Biochemist: The target is the putative beta-lactamase-inhibitor-like PepSY-like domain-containing protein from Bacteroidales.

Target sequence: MKNTRKMMAFLIGITLLTISPAYADHDRAVTTEQMPRQAQEFIARYFPGEKIAYAKKESDFFEVIYEVMFTNGSKVEFRRNGAWKEVDCRYSSLPAGIVSMPIETKVQELYPGAAVIKIERDKQEVEVKLNNGMELTFDRSHNLIGIDD

Starting minibinder: SLIEELKKEVEKEKKEARAEYEEAKKEDIEDVKIEQEDPGNLEEALKSLDKDLQEYEKQFEEALSALDEIEKALQ

All structures and binding outcomes here are predicted from modelled interfaces, not measured.

Would replacing the starting binder with the E37→M + L67→F variant improve our hit?

Structural biologist: No, the prediction is a lateral change. In the binder's loop, E37 hydrogen-bonds to target Q38, whereas methionine rests against target Q38, N81 and A83. On helix 2, L67 sits against target I12, but phenylalanine only grazes target T15. The gains and losses may cancel, and neither swap is kept.

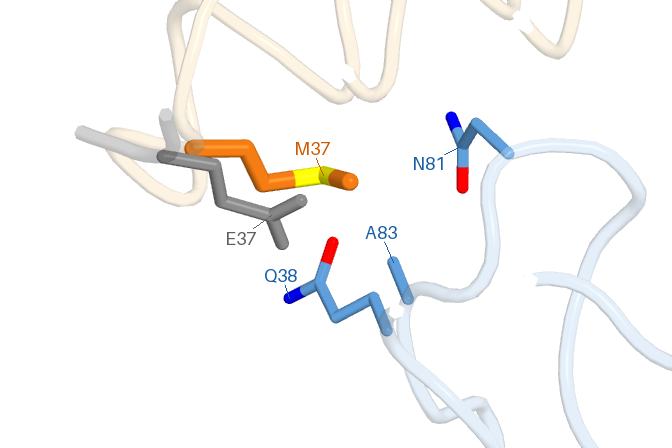
Binder E37→M beside target Q38, N81 and A83, with the old side chain gray, the new one orange and target residues blue. Here and below, any dashes link polar atoms that lie close in one sampled model; the text counts only contacts that most of the models share.

Biochemist: Would you expect A17→E + E20→Q to destabilise the complex?

Structural biologist: No, predicted stability stays about the same. On helix 1, glutamate at 17 reaches target F62, which alanine only brushes. Glutamine at 20 keeps glutamate's contact with that ring and adds target F61, while binder L6 loses target I12. The starting design remains the current lead.

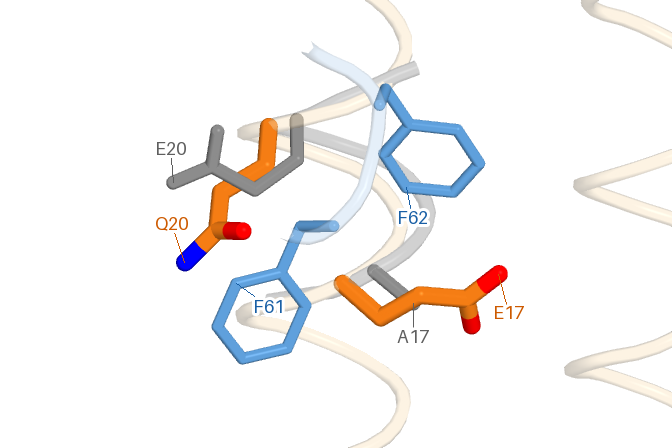
Binder A17→E + E20→Q near target F61 and F62.

Biochemist: Is D28→L an upgrade?

Structural biologist: Yes, a predicted upgrade. Aspartate at this helix 1 position hardly meets target R80, while leucine lies against it, plausibly because arginine's long side chain offers a nonpolar surface. Salt bridges also rearrange: binder D31 takes over target K123 from binder E27 and E30, and binder D52 gains target K57. This becomes the current lead.

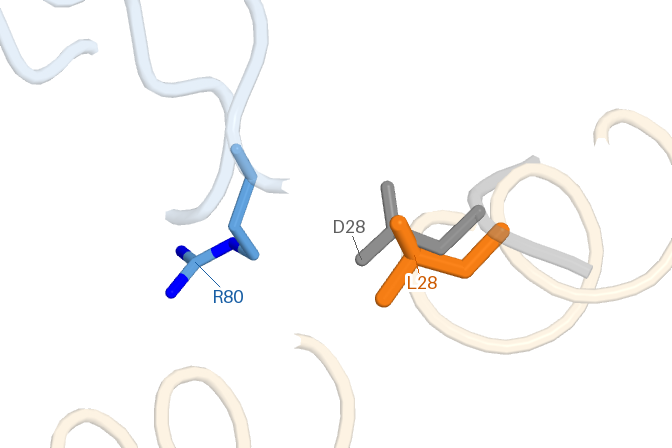
Binder D28→L next to target R80.

Biochemist: Would trading the current lead for the I70→L variant improve things?

Structural biologist: No, it comes out as a lateral move in the model. I70, late in helix 2, nestles against target M8 and I12, whereas the differently branched leucine finds no consistent partner. Those contacts seem to contribute little in this design. We keep isoleucine.

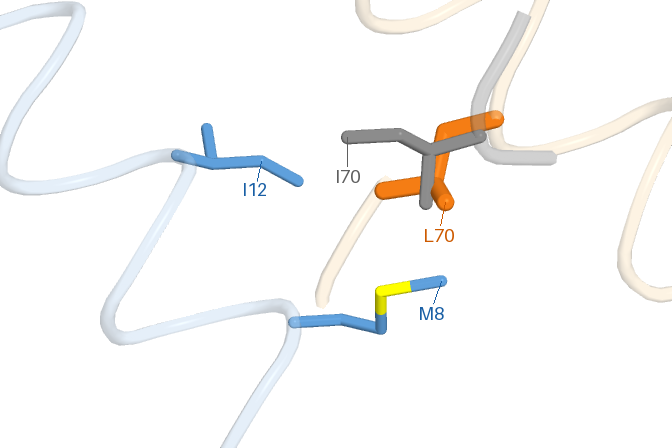
Binder I70→L with target M8 and I12.

Biochemist: Should E20→D + L74→F make the complex less stable?

Structural biologist: No, its computed stability is much the same. The shorter aspartate retains both the negative charge and the contact with target F62. Near the binder's C-terminus, phenylalanine reaches target T4 and M8, where L74 has no lasting contact, but this brings no evident benefit. Neither swap goes forward.

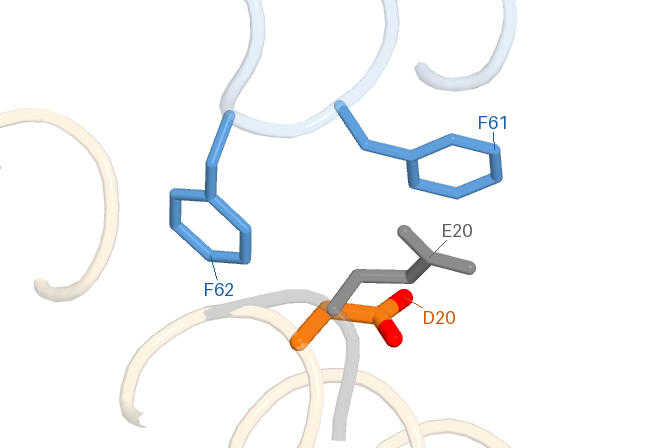
Binder E20→D beside target F61 and F62.

Biochemist: Does E13→Q count as an upgrade?

Structural biologist: No, it is a large predicted downgrade. The variant cannot be placed on the target with confidence. E13, on helix 1, has no stable target contact in the current lead, so the contacts don't explain this. Glutamate stays.

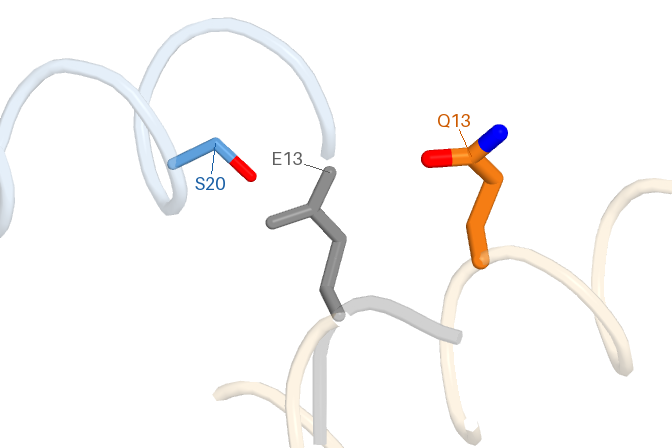
Binder E13→Q near target S20, with the variant laid onto the earlier design's pose.

Biochemist: Would moving to D52→Q + L74→M improve our hit?

Structural biologist: No, a setback is predicted. D52, on helix 2, forms salt bridges with target K57 and R80 and touches target F62. Glutamine still meets that ring and hydrogen-bonds to target R80 and the backbone of target F61, but it cannot pair charges. Methionine at 74 picks up target M8, and the binder shifts position. I suspect the lost salt bridges, though this round doesn't separate the swaps. Both are dropped.

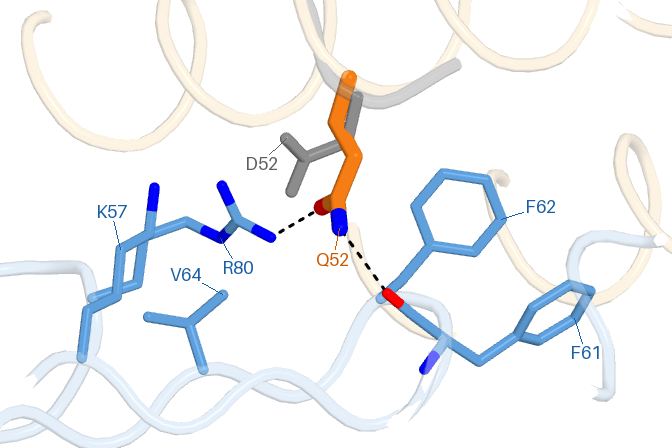
Binder D52→Q among target K57, F61, F62, V64 and R80.

Biochemist: Would you expect Y21→Q + E44→K + E55→F to destabilise the complex?

Structural biologist: Yes, it is predicted to be severely destabilised, and no reliable binding arrangement emerges. In the current lead, Y21 leans on target F62, E44 touches target P36 and hydrogen-bonds to the backbone of target R37, and E55 has no regular partner. Removing an aromatic ring, putting positive charge near an arginine or exposing a greasy side chain could each hurt. None is kept.

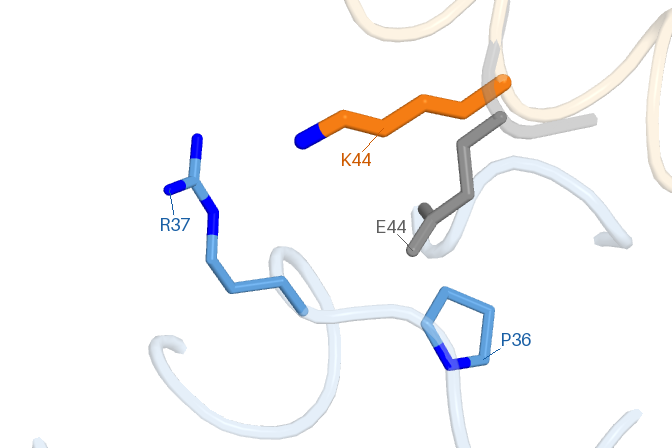
Binder E44→K by target P36 and R37.

Biochemist: Is G40→A an upgrade?

Structural biologist: No, the model makes it a steep downgrade, with no trustworthy placement on the target. G40 begins helix 2 and holds no target residue, so contacts offer no explanation. Glycine might ease the turn out of the loop, but that is conjecture. It stays.

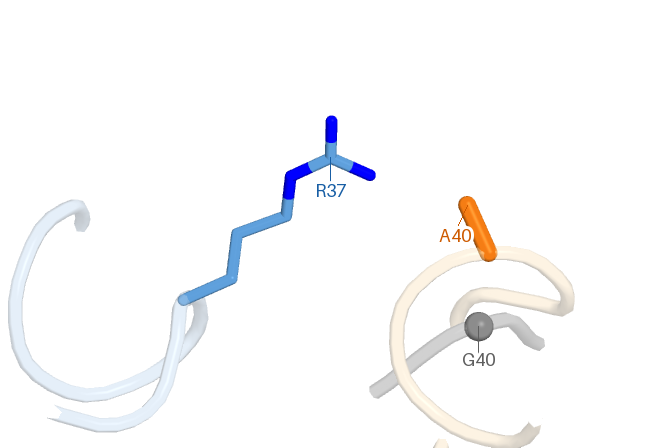
Binder G40→A near target R37.

Biochemist: Would A17→R + E37→Q + A66→Q improve on the current lead?

Structural biologist: Yes, an improvement is predicted. Where A17 only skims target F62, the long arginine lies against target F61. Glutamine at 37 keeps the hydrogen bond to target Q38 but gives up one to target N81, which binder E35 now supplies. Position 66, previously out of contact, just reaches target T18. No single swap can take the credit, and all three are carried forward.

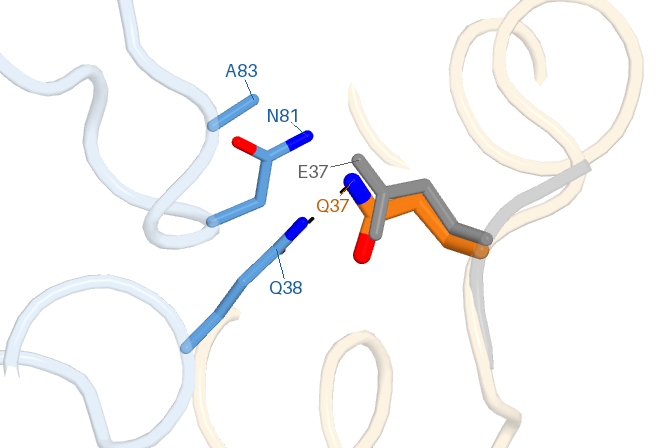
Binder E37→Q with target Q38, N81 and A83.

Biochemist: Is E20→A likely to destabilise the complex?

Structural biologist: Yes, the modelled complex is less stable. Alanine still touches target F62, as glutamate does, but offers less surface and no polar group. Farther away, binder E35 exchanges target R79 and N81 for target R121 and R140, and binder Q37 loses its hydrogen bond to target Q38. The cost could be local or lie in that rearrangement. We retain E20.

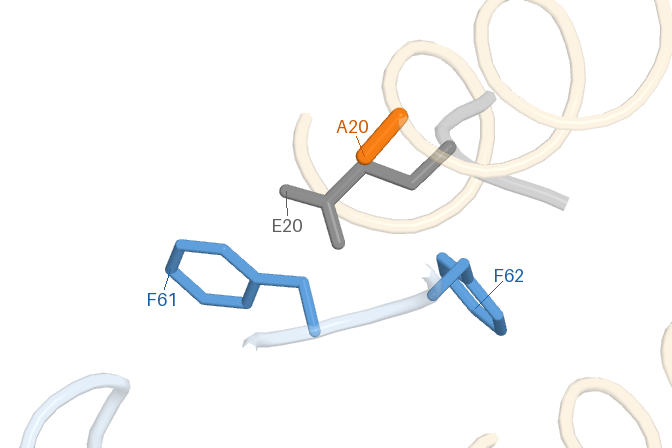
Binder E20→A beside target F61 and F62.

Biochemist: Would you call A45→S + F60→Y an upgrade?

Structural biologist: Yes, a computed upgrade. Both sit on helix 2. Serine makes lighter contact with target R80 and N81 than alanine does, while tyrosine keeps phenylalanine's contact with target I19 and adds target T18. Binder E9 and V10 also close in on target I19. Fuller packing around that target helix may be the reason, although neither swap is tested alone. Both join the current lead.

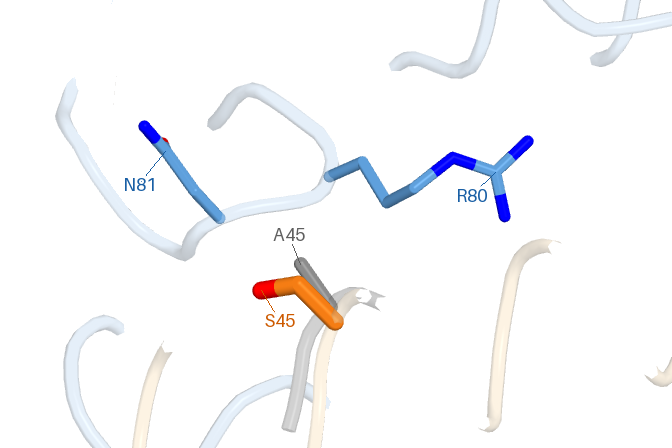
Binder A45→S next to target R80 and N81.

Biochemist: Would switching to E13→Q + E20→A + G40→A give us a better hit?

Structural biologist: No, the prediction is a setback. E13 now rests on target I19, and glutamine loosens that contact. Position 20 still meets target F62, and position 40 remains without a partner. Each swap fares poorly alone, yet together they do less harm than E13→Q or G40→A does in an earlier lead, so their effects probably depend on the surrounding sequence. The current lead stands.

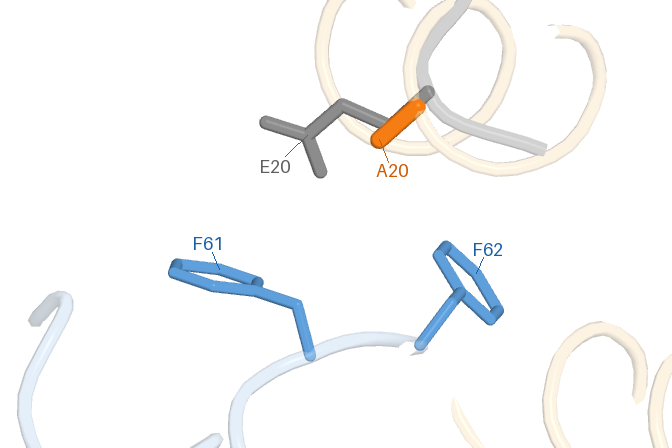
Binder E20→A, one of this round's swaps, with target F61 and F62.

Biochemist: Do you expect R17→A + I70→L to destabilise the complex?

Structural biologist: Yes, predicted stability falls. Alanine still meets target F61, and leucine, like isoleucine, meets target M8 and L11, so the contacts give no clear cause. Since I70→L alone is neutral in an earlier lead, losing arginine is the likelier culprit. Neither swap is adopted.

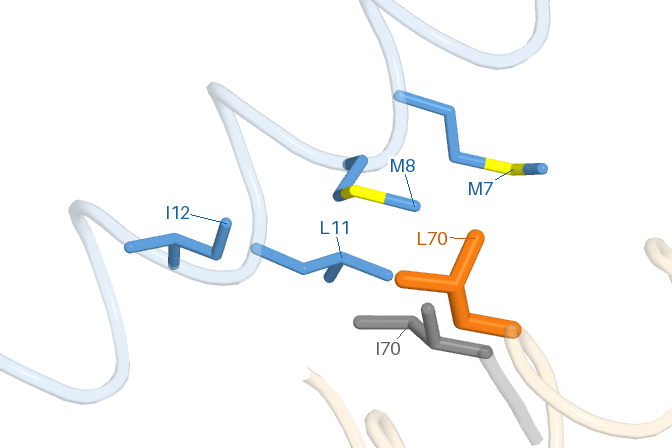
Binder I70→L among target M7, M8, L11 and I12.

Biochemist: Is E20→M + Y56→M + Y60→F an upgrade?

Structural biologist: No, a predicted downgrade. Methionine at 20 adds target F61 to its contact with target F62. On helix 2, however, Y56 lies against both rings and hydrogen-bonds to the backbone of target F61, whereas methionine retains only target F62. Phenylalanine at 60 lets go of target T18 and I19, and binder E9, V10 and E13 lose that isoleucine too. The tyrosines, each combining a ring with a hydroxyl, may be what is missed. All three swaps are discarded.

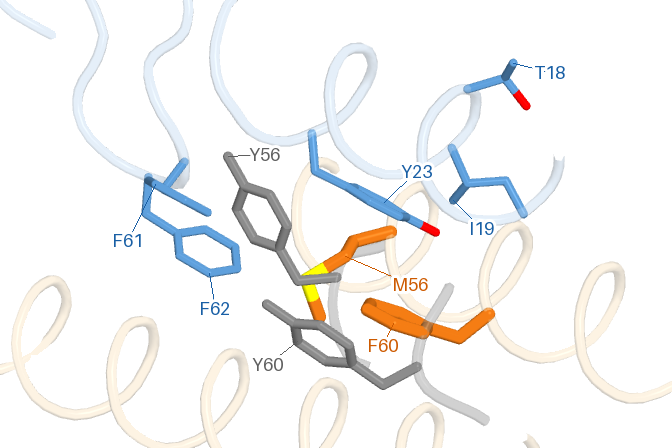
Binder Y56→M + Y60→F with target T18, I19, Y23, F61 and F62.

Biochemist: Would exchanging the current lead for E20→A + Q59→F improve our hit?

Structural biologist: No, a major setback is predicted. Q59, on helix 2, only brushes target T18, while phenylalanine settles against target Y23. Alanine at 20 keeps target F62. E20→A is already unfavorable alone, but these contacts don't account for so large a drop. We keep neither.

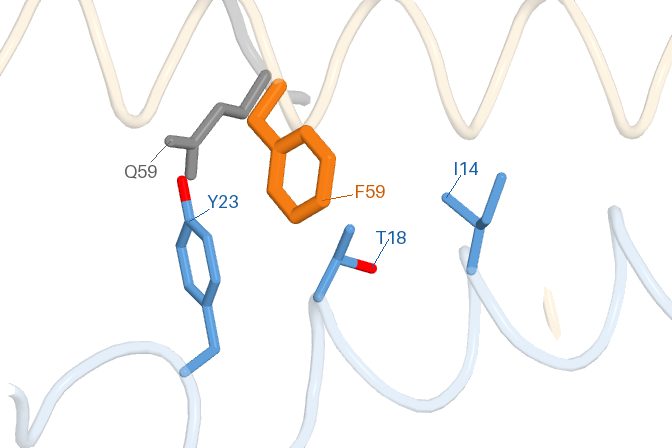
Binder Q59→F near target I14, T18 and Y23.

Biochemist: Would R17→A + Q59→F destabilise the complex?

Structural biologist: Yes, the model points to a less stable complex. Alanine only grazes target F61 and F62, in place of arginine's fuller contact with the first of those rings. Phenylalanine at 59 this time lands on target I19, while binder E9 and V10 lose that residue and binder L6 loses target I12. The new ring may disturb existing packing, but its effect isn't isolated. The current lead is unchanged.

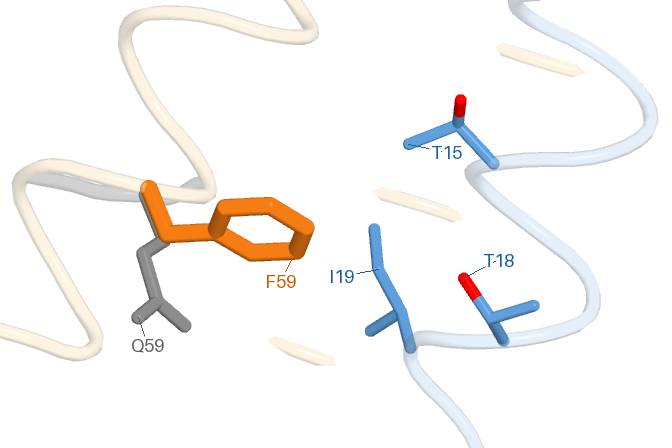
Binder Q59→F beside target T15, T18 and I19.

Biochemist: Which design comes out best overall?

Structural biologist: The one carrying A17→R + D28→L + E37→Q + A45→S + F60→Y + A66→Q. It is predicted to be far better than the start, with a confidently modelled interface.

Final sequence: SLIEELKKEVEKEKKERRAEYEEAKKELIEDVKIEQQDPGNLEESLKSLDKDLQEYEKQYEEALSQLDEIEKALQ

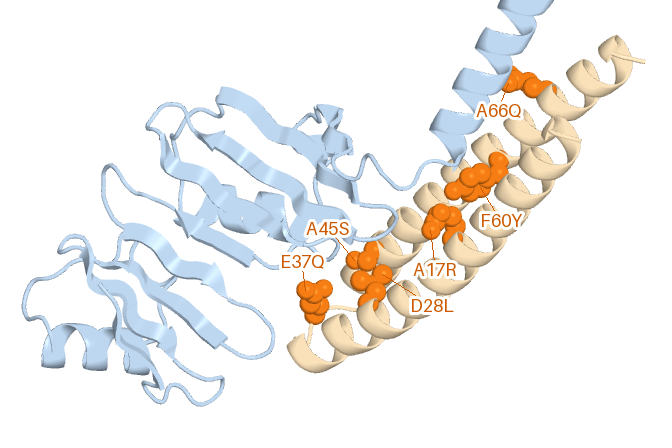
The whole final complex, with the target pale blue, the binder pale orange and side chains that differ from the start as orange spheres.

Biochemist: So what does this target want from a binder?

Structural biologist: The predictions favor covering three areas. Target F61 and F62 are surrounded by binder R17, E20, Y21, L49, L53 and Y56, mostly aromatic or long side chains. Position 20 seems to prefer a polar residue: variants with aspartate or glutamine hold level, while those with alanine or methionine fall behind.

The target's basic and polar patch is met by acids and hydrogen-bonding groups. Binder D52 pairs with target K57 and R80, binder D31 with target R79 and K123, and binder E35 with target R79, while binder Q37 and N41 bond to target Q38. Acid isn't favored everywhere, though. Leucine in place of binder D28 is the only gain traced to a single swap, even though it has no firm target contact in the final model.

Along the target helix from M8 to I19, the favored design uses largely hydrophobic packing from binder L6, V10, Y60, L67, I70 and L74, with Y60 arriving alongside S45.

The predictions argue against E13→Q, E20→A and G40→A in the binder. Less certainly, because these come in combinations, they disfavor neutralising D52, trimming R17, replacing the interface tyrosines, reversing the charge of E44, or putting phenylalanine at 55 or 59. An added hydrophobic contact is not, by itself, a sign of better predicted binding.